Design review of a minibinder for a Gp13 family phage protein

An arginine stood out on the helical face of the target, offering a charged tip for salt bridges and a long stem for packing beside a stretch of leucines and phenylalanines. The target was a phage protein of the Gp13 family from Herbiconiux daphne, possibly a single domain of it, and the binder was a 67-residue miniprotein.

Target sequence: MIIRKATTEDVEQFSIHICDEDVEEFNAREPNRDLRETLLSHLDDNSVVCVDEEGFVYAYGGHLEGEHQDGACWFLTSRHLTDASLMIKLKVTRLIKQHAEKLLQTYPFLWNYVWSGNTFHKRFLEVIGAVFHYEQPYHSEWTGERFDLFIIGGGK

Starting binder sequence: MSSFSNLNGKERAVVLFLSMWIPMKASQAPEIARIASEYLDNSDDEDDDEELARAVRRILEVLERDQ

Predicted starting complex, target first:
């Protein structure tokens, strides 16, 4: 099992198996979007997947370089991870954590916003080293749903 | 069980996360959190299939002891 650069084929397969919590967040951010097309639109040179030797996609993620040389990071998980063995769950979790640690060698901190209702994802982020900063939420202009800021690294 | 206060912040995050994935008793959670945190905190890039298998075996042993 490894993290490698994402392909179009990886994202198409992932769009079928994205976990329910991440679909709910996708819709909480903005309604009436095509999930597959939106996931493909995030595919760039910084996009990665966590895959097994059979090509099974457990996670899809990446990062964007901000105007201040910070890293806006993101990842989504597959229902196959939810249904996977404890061995796969731990390995995938460590691989994602290590990828974030590698990015911190380039960026002073990583950040993003997570839907307030995505408890699973928030717990995952905390294991990876995220700290939530609830004083700076934003609300979707389409749904009114609250999104909470997390920061990985930086110490601030 | 108030013994969750004996976990450091990382271990507490790990047990809360893992309990969403696998059922465990409150009495099992502190030991599982330590085993999982040790595995997850290793930043070495080396392939650690033996380390992973050992962590999984230890966690499964804890899950089975009180059955």
């Amino acid at each position: 099992m490894i993290i490698r650069k994402a392909t179009t084929e990886d994202v198409e397969q992932f769009s079928i198996h994205i976990c329910d919590e991440d679909v709910e967040e996708f819709n909480a951010r903005e309604p009436n979007r095509d999930l597959r097309e939106t996931l493909l639109s995030h595919l760039d040179d910084n996009s990665v997947v966590c895959v097994d030797e059979e090509g099974f996609v457990y996670a899809y993620g990446g990062h964007l370089e901000g105007e201040h040389q910070d890293g806006a990071c993101w990842f989504l998980t597959s229902r196959h991870l939810t249904d996977a063995s404890l061995m796969i769950k731990l390995k995938v979790t460590r691989l994602i954590k290590q990828h974030a640690e590698k990015l911190l060698q380039t960026y002073p901190f990583l950040w993003n916003y997570v839907w307030s209702g995505n408890t699973f994802h928030k717990r995952f982020l905390e294991v990876i080293g995220a700290v939530f900063h609830y004083e700076q939420p934003y609300h979707s202009e389409w749904t009114g749903e609250r999104f909470d800021l997390f920061i990985i690294g930086g110490g601030k | 069980m108030s013994s969750f206060s004996n976990l450091n912040g990382k271990e507490r995050a790990v047990v809360l996360f893992l309990s969403m994935w696998i059922p465990m008793k409150a009495s099992q959670a502190p030991e599982i959190a330590r085993i999982a945190s040790e595995y997850l905190d290793n930043s070495d890039d080396e392939d650690d299939d033996e380390e992973l298998a050992r962590a999984v075996r230890r966690i499964l042993e804890v899950l089975e002891r009180d059955q």

In the starting design, the binder's first helix lay against target residues Phe120, Arg123, Phe124 and Val127. Its second helix met that arginine, Arg94, along with Leu90, Thr93 and Lys97, and its third covered Leu86, Met87 and Lys91.

All structures and effects of sequence changes were inferred by computation, and none was measured. Each variant was compared with the parent sequence, meaning the best design up to that point. All edits refer to the binder.

Variant 1. The edit p.Glu51Ala removed a third-helix carboxylate that formed a salt bridge with target Arg94. Following this edit, the complex showed essentially unchanged predicted binding, and the parent sequence was kept. Ala51 had no steady contact, but binder Leu40 and Asn42 gained backbone hydrogen bonds with Arg94, and binder Asp48 paired with target Lys91. These alternatives may have made the original bridge dispensable.

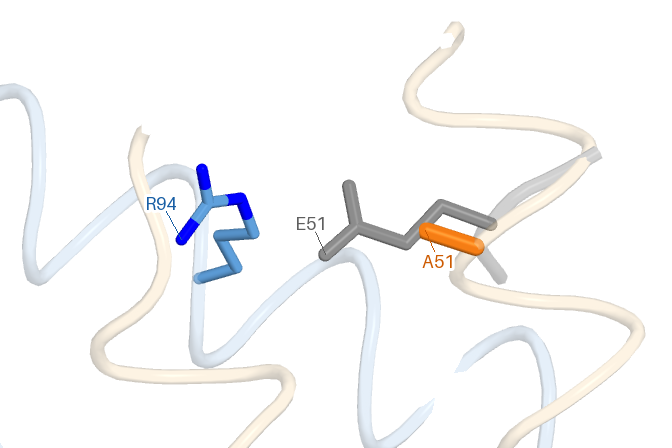
Binder edit p.Glu51Ala beside target Arg94, with the old side chain gray, the new one orange and target residues blue, as in all close-ups. The close-ups each come from a single predicted structure, whose polar contacts are dashed; a bond that most other predictions lack is treated as absent in the text.

Variant 2. The edits p.Trp21His and p.Ile59Glu were made together. Trp21, in the first helix, had packed against target Leu81, Lys89, Phe120 and Phe124, while Ile59, in the third, had rested on target Leu86. The pair was expected to lower affinity sharply and was discarded. No reliable bound arrangement emerged. Putting polar groups at two hydrophobic contacts was a plausible cause, though the loss could not be assigned to either edit.

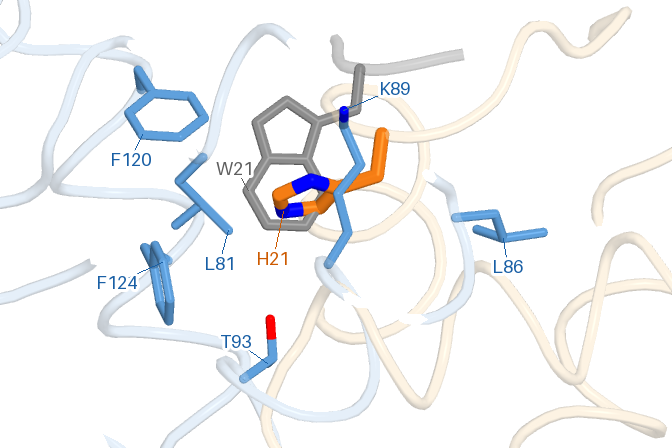
Binder edit p.Trp21His, laid onto the parent's pose, with target Leu81, Lys89, Phe120 and Phe124.

Variant 3. The edit p.Phe17Leu replaced a first-helix ring that lay against target Phe120, Arg123, Phe124 and Val127. It was predicted to be favorable for binding, and this variant became the parent sequence. Leu17 kept the same partners. Binder Ala13 now reached Val127 and binder Leu16 gained a backbone hydrogen bond with Arg123, while binder Met20 lost target Thr119 and binder Trp21 lost target Leu81. The smaller side chain may have let the helix settle more comfortably while keeping the patch covered.

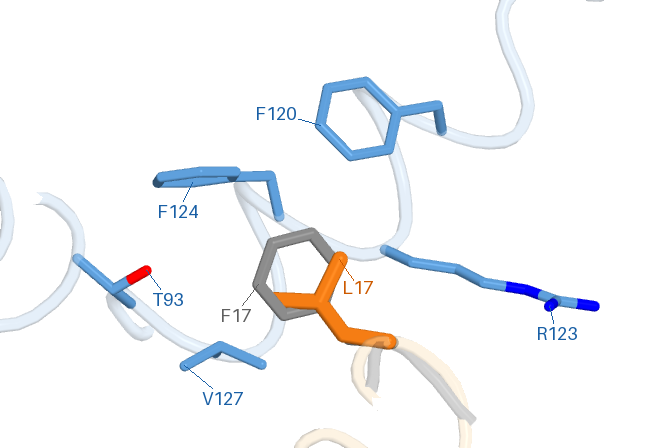
Binder edit p.Phe17Leu among target Phe120, Arg123, Phe124 and Val127.

Variant 4. The edits p.Asp41Phe and p.Asn42Ala changed the end of the second helix and the adjoining loop. Asp41 had formed a salt bridge with target Lys97, and Asn42 had only grazed target Arg94 and Gln98. Following these edits, the complex showed improved predicted binding, and both were carried forward. Phe41 packed against Lys97, and Ala42 made a backbone hydrogen bond with Arg94. Binder Leu40 added packing on target Leu90 and a backbone hydrogen bond with Lys97. Binder Met20 regained target Thr119, while binder Glu51 lost its bridge to Arg94. Covering the lysine's hydrocarbon stem may have been worth more than pairing with its charge, but neither edit was tested alone.

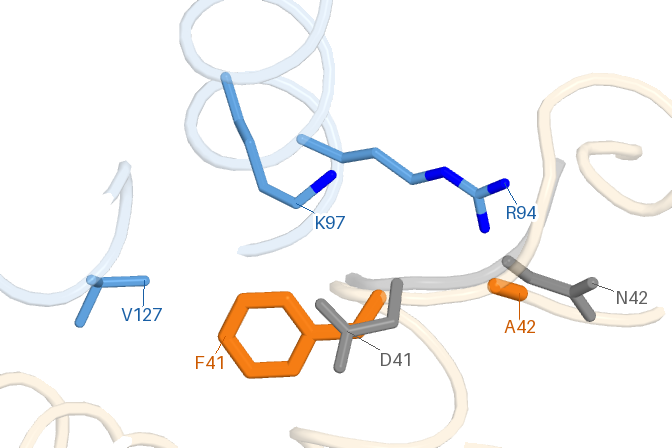
Binder edits p.Asp41Phe and p.Asn42Ala near target Arg94, Lys97 and Val127.

Variant 5. The edits p.Leu17Phe and p.Leu52Val restored the ring facing target Phe120, Arg123, Phe124 and Val127, and shortened a third-helix residue lying on target Met87, Leu90 and Lys91. Together they were expected to lower affinity, and neither was retained. Both positions kept their partners, although binder Ala42 lost its hydrogen bond with target Arg94 and binder Glu51 regained its bridge. The result agreed with the preference for leucine in variant 3, but valine's shorter reach and lower helix propensity could also have contributed.

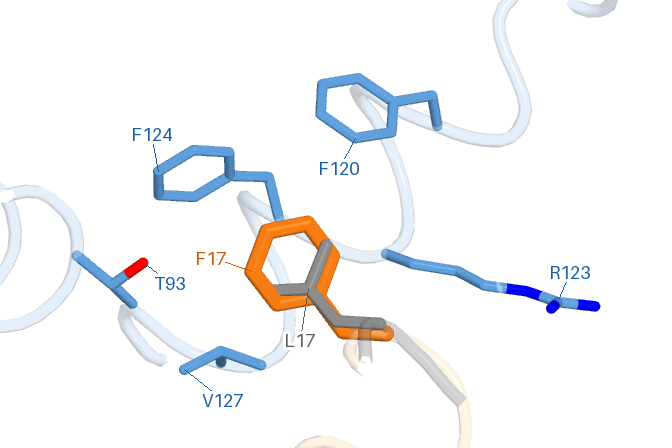
Binder edit p.Leu17Phe with target Phe120, Arg123, Phe124 and Val127.

Variant 6. The edit p.Ala13Asn enlarged a first-helix residue that touched target Glu126 and Val127. It was predicted to be neutral for binding and was not adopted. Asn13 touched the same residues, suggesting that this edge of the interface had room for a modest polar group without needing one.

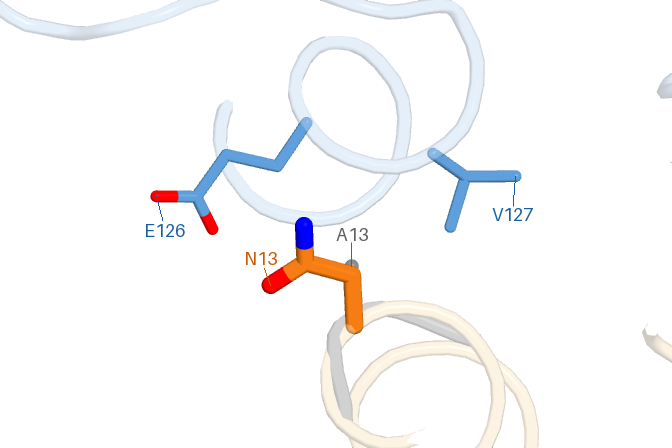
Binder edit p.Ala13Asn beside target Glu126 and Val127.

Variant 7. The edits p.Ser2Glu and p.Ser43Asp added negative charge to two loops. Ser2 had no steady target contact, and Ser43 had a backbone hydrogen bond with target Arg94. Following these edits, modelled binding was about the same, so the parent sequence stood. Glu2 stayed free of the target, and Asp43 kept the hydrogen bond without forming a salt bridge. A bond made through the main chain probably depended little on this side chain.

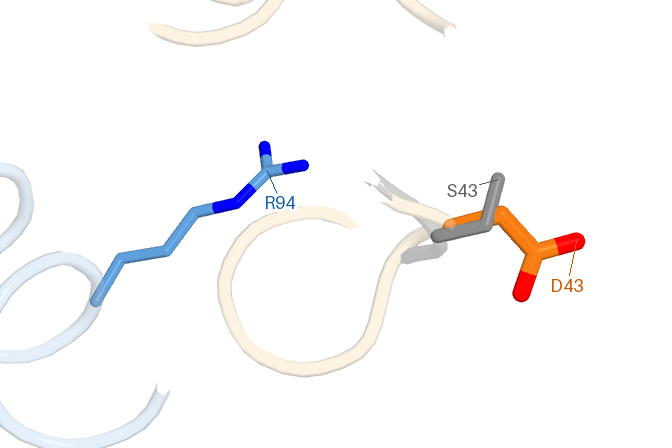
Binder edit p.Ser43Asp next to target Arg94.

Variant 8. The edits p.Trp21Phe and p.Asp48Glu shrank the ring packed against target Lys89, Phe120 and Phe124, and lengthened a loop residue that had no steady contact. The combination was expected to lower affinity and was dropped. Phe21 held Lys89 and Phe120 but no longer reached Phe124. Glu48 formed salt bridges with target Lys91 and Arg94 and packed on the latter. The lost aromatic contact was the likelier cause, though this variant could not separate the edits.

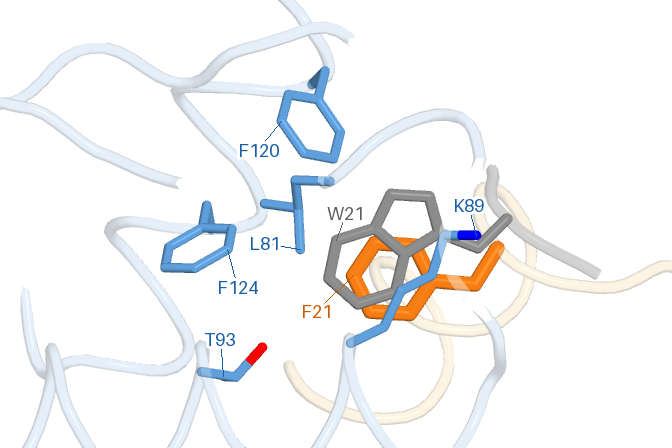
Binder edit p.Trp21Phe with target Lys89, Phe120 and Phe124.

Variant 9. The edit p.Asp48Glu was made alone, at the loop position where aspartate had no lasting partner. It was predicted to be neutral for binding, and the parent sequence remained. Glu48 again bridged target Lys91 and Arg94 and packed on Arg94, and binder Glu51 also paired with that arginine. Such ion pairs may barely repay the cost of shedding water. The result pointed to p.Trp21Phe as the liability in variant 8.

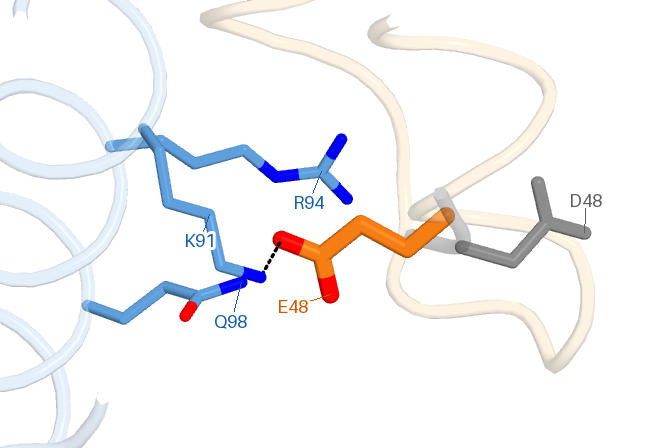
Binder edit p.Asp48Glu near target Lys91, Arg94 and Gln98.

Variant 10. The edit p.Phe41Tyr added a hydroxyl to the ring resting on target Lys97. Following this edit, the complex showed unchanged predicted binding, and phenylalanine was kept. Tyr41 preserved the packing and hydrogen-bonded to the backbone of target Val127, while binder Glu51 recovered its bridge to target Arg94. The ring common to both residues seemed to matter more than the added polar contacts.

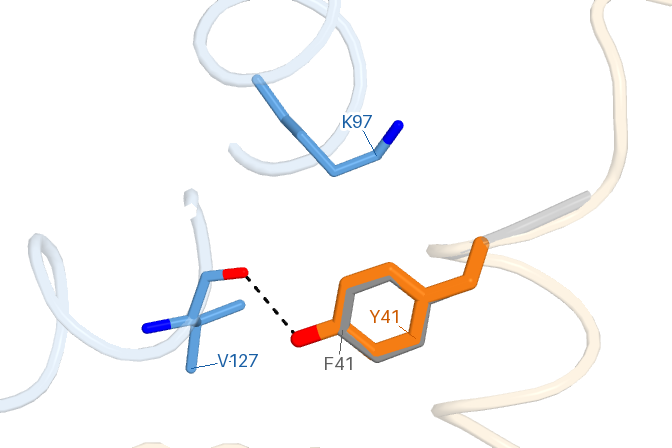
Binder edit p.Phe41Tyr with target Lys97 and Val127.

Variant 11. The edit p.Trp21Arg put a flexible, positive side chain in place of the indole lying on target Lys89, Phe120 and Phe124. It was expected to lower affinity greatly and was rejected. The binder shifted, and its Arg21 formed a salt bridge with target Glu21, hydrogen-bonded to target Thr82 and packed on Thr82 and Phe120. Binder Ala13 and Val14 lost their hold around target Glu126 and Val127, while binder Phe4 moved onto Val127 and binder Val15 and Leu18 onto target Arg123. These new contacts apparently could not replace a broad ring seated against the phenylalanines.

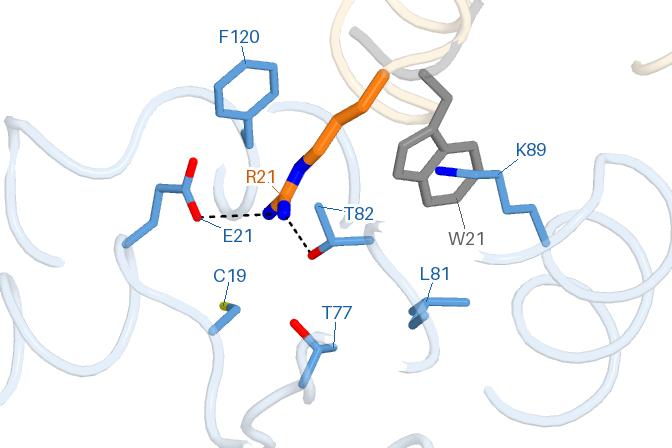
Binder edit p.Trp21Arg with target Glu21, Thr82, Lys89 and Phe120.

Variant 12. The edits p.Ala13Asn and p.Pro30Ala changed the residue touching target Glu126 and Val127, and a second-helix proline with no steady contact. The pair was predicted to be neutral for binding and was not carried forward. Asn13 kept its packing and added a hydrogen bond to the Glu126 backbone, Ala30 stayed clear, and binder Val56 lost contact with target Leu86. The new bond may simply have replaced one with water.

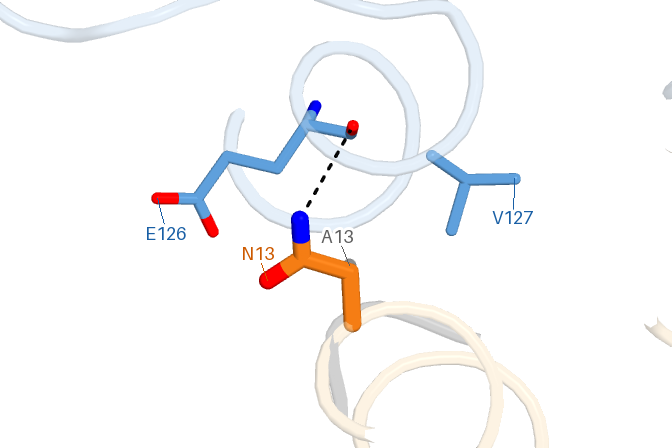
Binder edit p.Ala13Asn alongside target Glu126 and Val127.

Variant 13. The edits p.Ser5Glu and p.Trp21Phe altered a loop serine with no steady contact and the tryptophan against target Lys89, Phe120 and Phe124. Following these edits, the complex showed impaired predicted binding, and both were set aside. Glu5 found no partner, and Phe21 again fell short of Phe124. The repeat of variant 8's loss suggested that a single ring was too small here.

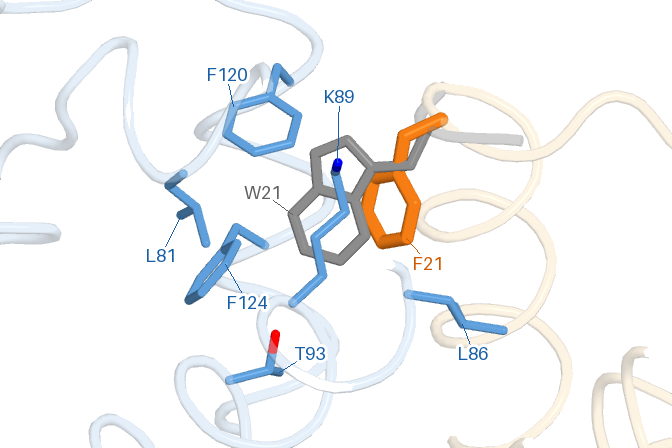
Binder edit p.Trp21Phe near target Lys89, Phe120 and Phe124.

Variant 14. The edits p.Met20Ser and p.Trp21Phe shrank adjacent first-helix residues. Met20 had covered target Thr119, Phe120 and Arg123, and Trp21 had covered target Lys89, Phe120 and Phe124. The pair was expected to lower affinity, so the parent sequence was retained. Ser20 touched Phe120 and hydrogen-bonded to Arg123 but lost Thr119, and Phe21 missed Phe124. Binder Leu40 and Ala42 also lost their backbone hydrogen bonds with target Lys97 and Arg94, respectively. Since p.Trp21Phe could account for a decline, the serine's own effect remained unclear.

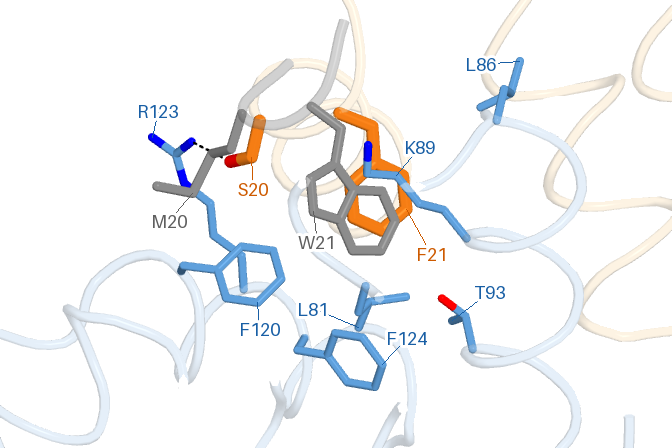
Binder edits p.Met20Ser and p.Trp21Phe with target Lys89, Phe120, Arg123 and Phe124.

Variant 15. The edits p.Ala13Asn and p.Ser37Ala involved the alanine beside target Glu126 and Val127, and a second-helix serine with no steady contact. They were predicted to be neutral for binding and were not kept. Asn13 again packed on both residues and bonded to the Glu126 backbone, while Ala37 found no partner. Position 13 appeared tolerant of asparagine with or without that bond.

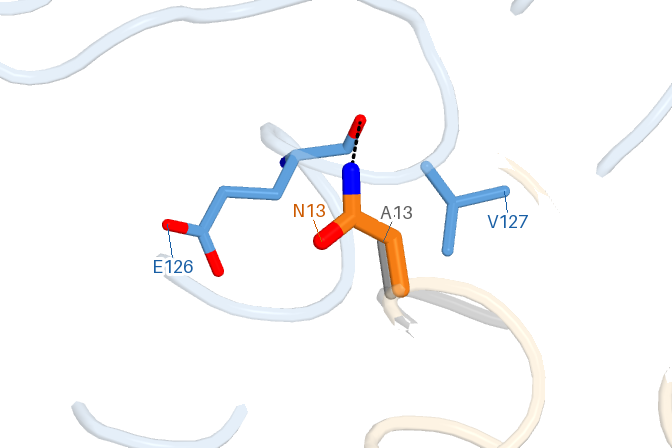
Binder edit p.Ala13Asn against target Glu126 and Val127.

Variant 16. The edits p.Met20Gln and p.Trp21Asp replaced the methionine on target Thr119, Phe120 and Arg123, and the tryptophan on target Lys89, Phe120 and Phe124. Following these edits, predicted binding was severely impaired, and the variant was discarded. Gln20 retained only Phe120, and Asp21 made only a salt bridge with Lys89. Binder Leu16 lost its hydrogen bond with Arg123, although binder Leu18 reached target Leu90 and binder Asp44 paired with target Arg94. Charge pairing seemed a poor substitute for covering the aromatic patch, though both edits may have contributed.

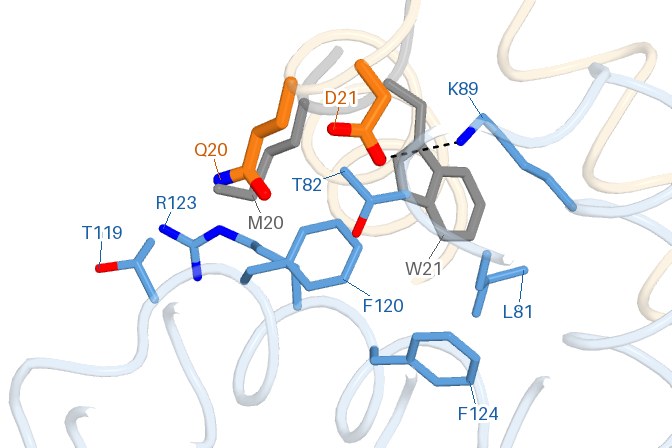
Binder edits p.Met20Gln and p.Trp21Asp with target Lys89, Thr119, Phe120, Arg123 and Phe124.

Variant 17. The edit p.Ser5Glu was made alone, in the N-terminal loop where serine had no steady target contact. It was expected to leave affinity intact and was not adopted. Glu5 likewise made no lasting contact, which supported p.Trp21Phe as the source of the loss in variant 13.

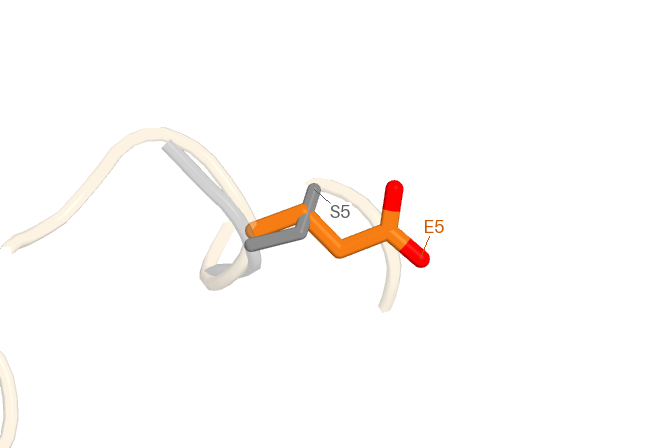
Binder edit p.Ser5Glu, with no target residue close enough to be drawn.

The best design overall was variant 4, carrying p.Phe17Leu, p.Asp41Phe and p.Asn42Ala. Its interface was modelled with confidence, and its predicted binding was far better than that of the starting design.

Final binder sequence: MSSFSNLNGKERAVVLLLSMWIPMKASQAPEIARIASEYLFASDDEDDDEELARAVRRILEVLERDQ

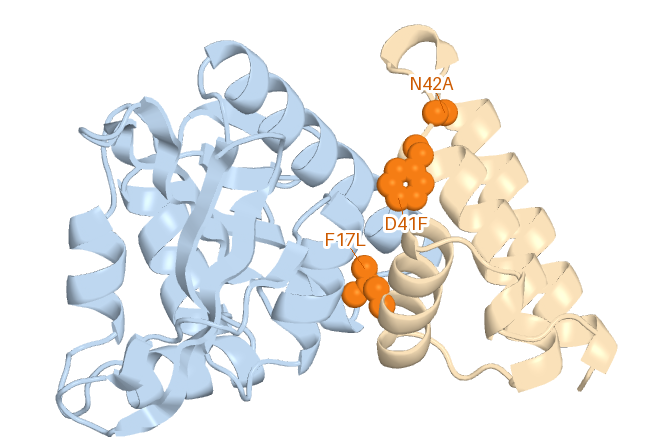
The whole final complex, with the target pale blue, the binder pale orange and the side chains that differ from the start as orange spheres.

The predictions favored, above all, well-fitted hydrophobic cover for target Phe120, Phe124 and Val127. Binder position 21 did best with tryptophan, which spanned target Lys89 and both phenylalanines. Every variant replacing it fared worse, and those with a polar or charged replacement fared far worse. Position 17 preferred leucine to phenylalanine, so more bulk was not always better, and Met20 completed the cover over target Thr119 and Arg123.

Around target Arg94 and Lys97, the predictions favored an aromatic ring at binder position 41 together with alanine at 42, supported by Tyr39, Leu40 and backbone hydrogen bonds. Binder Ile22, Leu52, Val56 and Ile59 supplied nonpolar packing along target Leu86, Met87, Leu90 and Lys91, though their individual contributions were not established. Extra salt bridges to Lys91 and Arg94, peripheral hydrogen bonds and edits away from the interface brought no predicted gain. The changes to avoid were those that traded packing on the aromatic patch for a smaller ring or for polar contacts.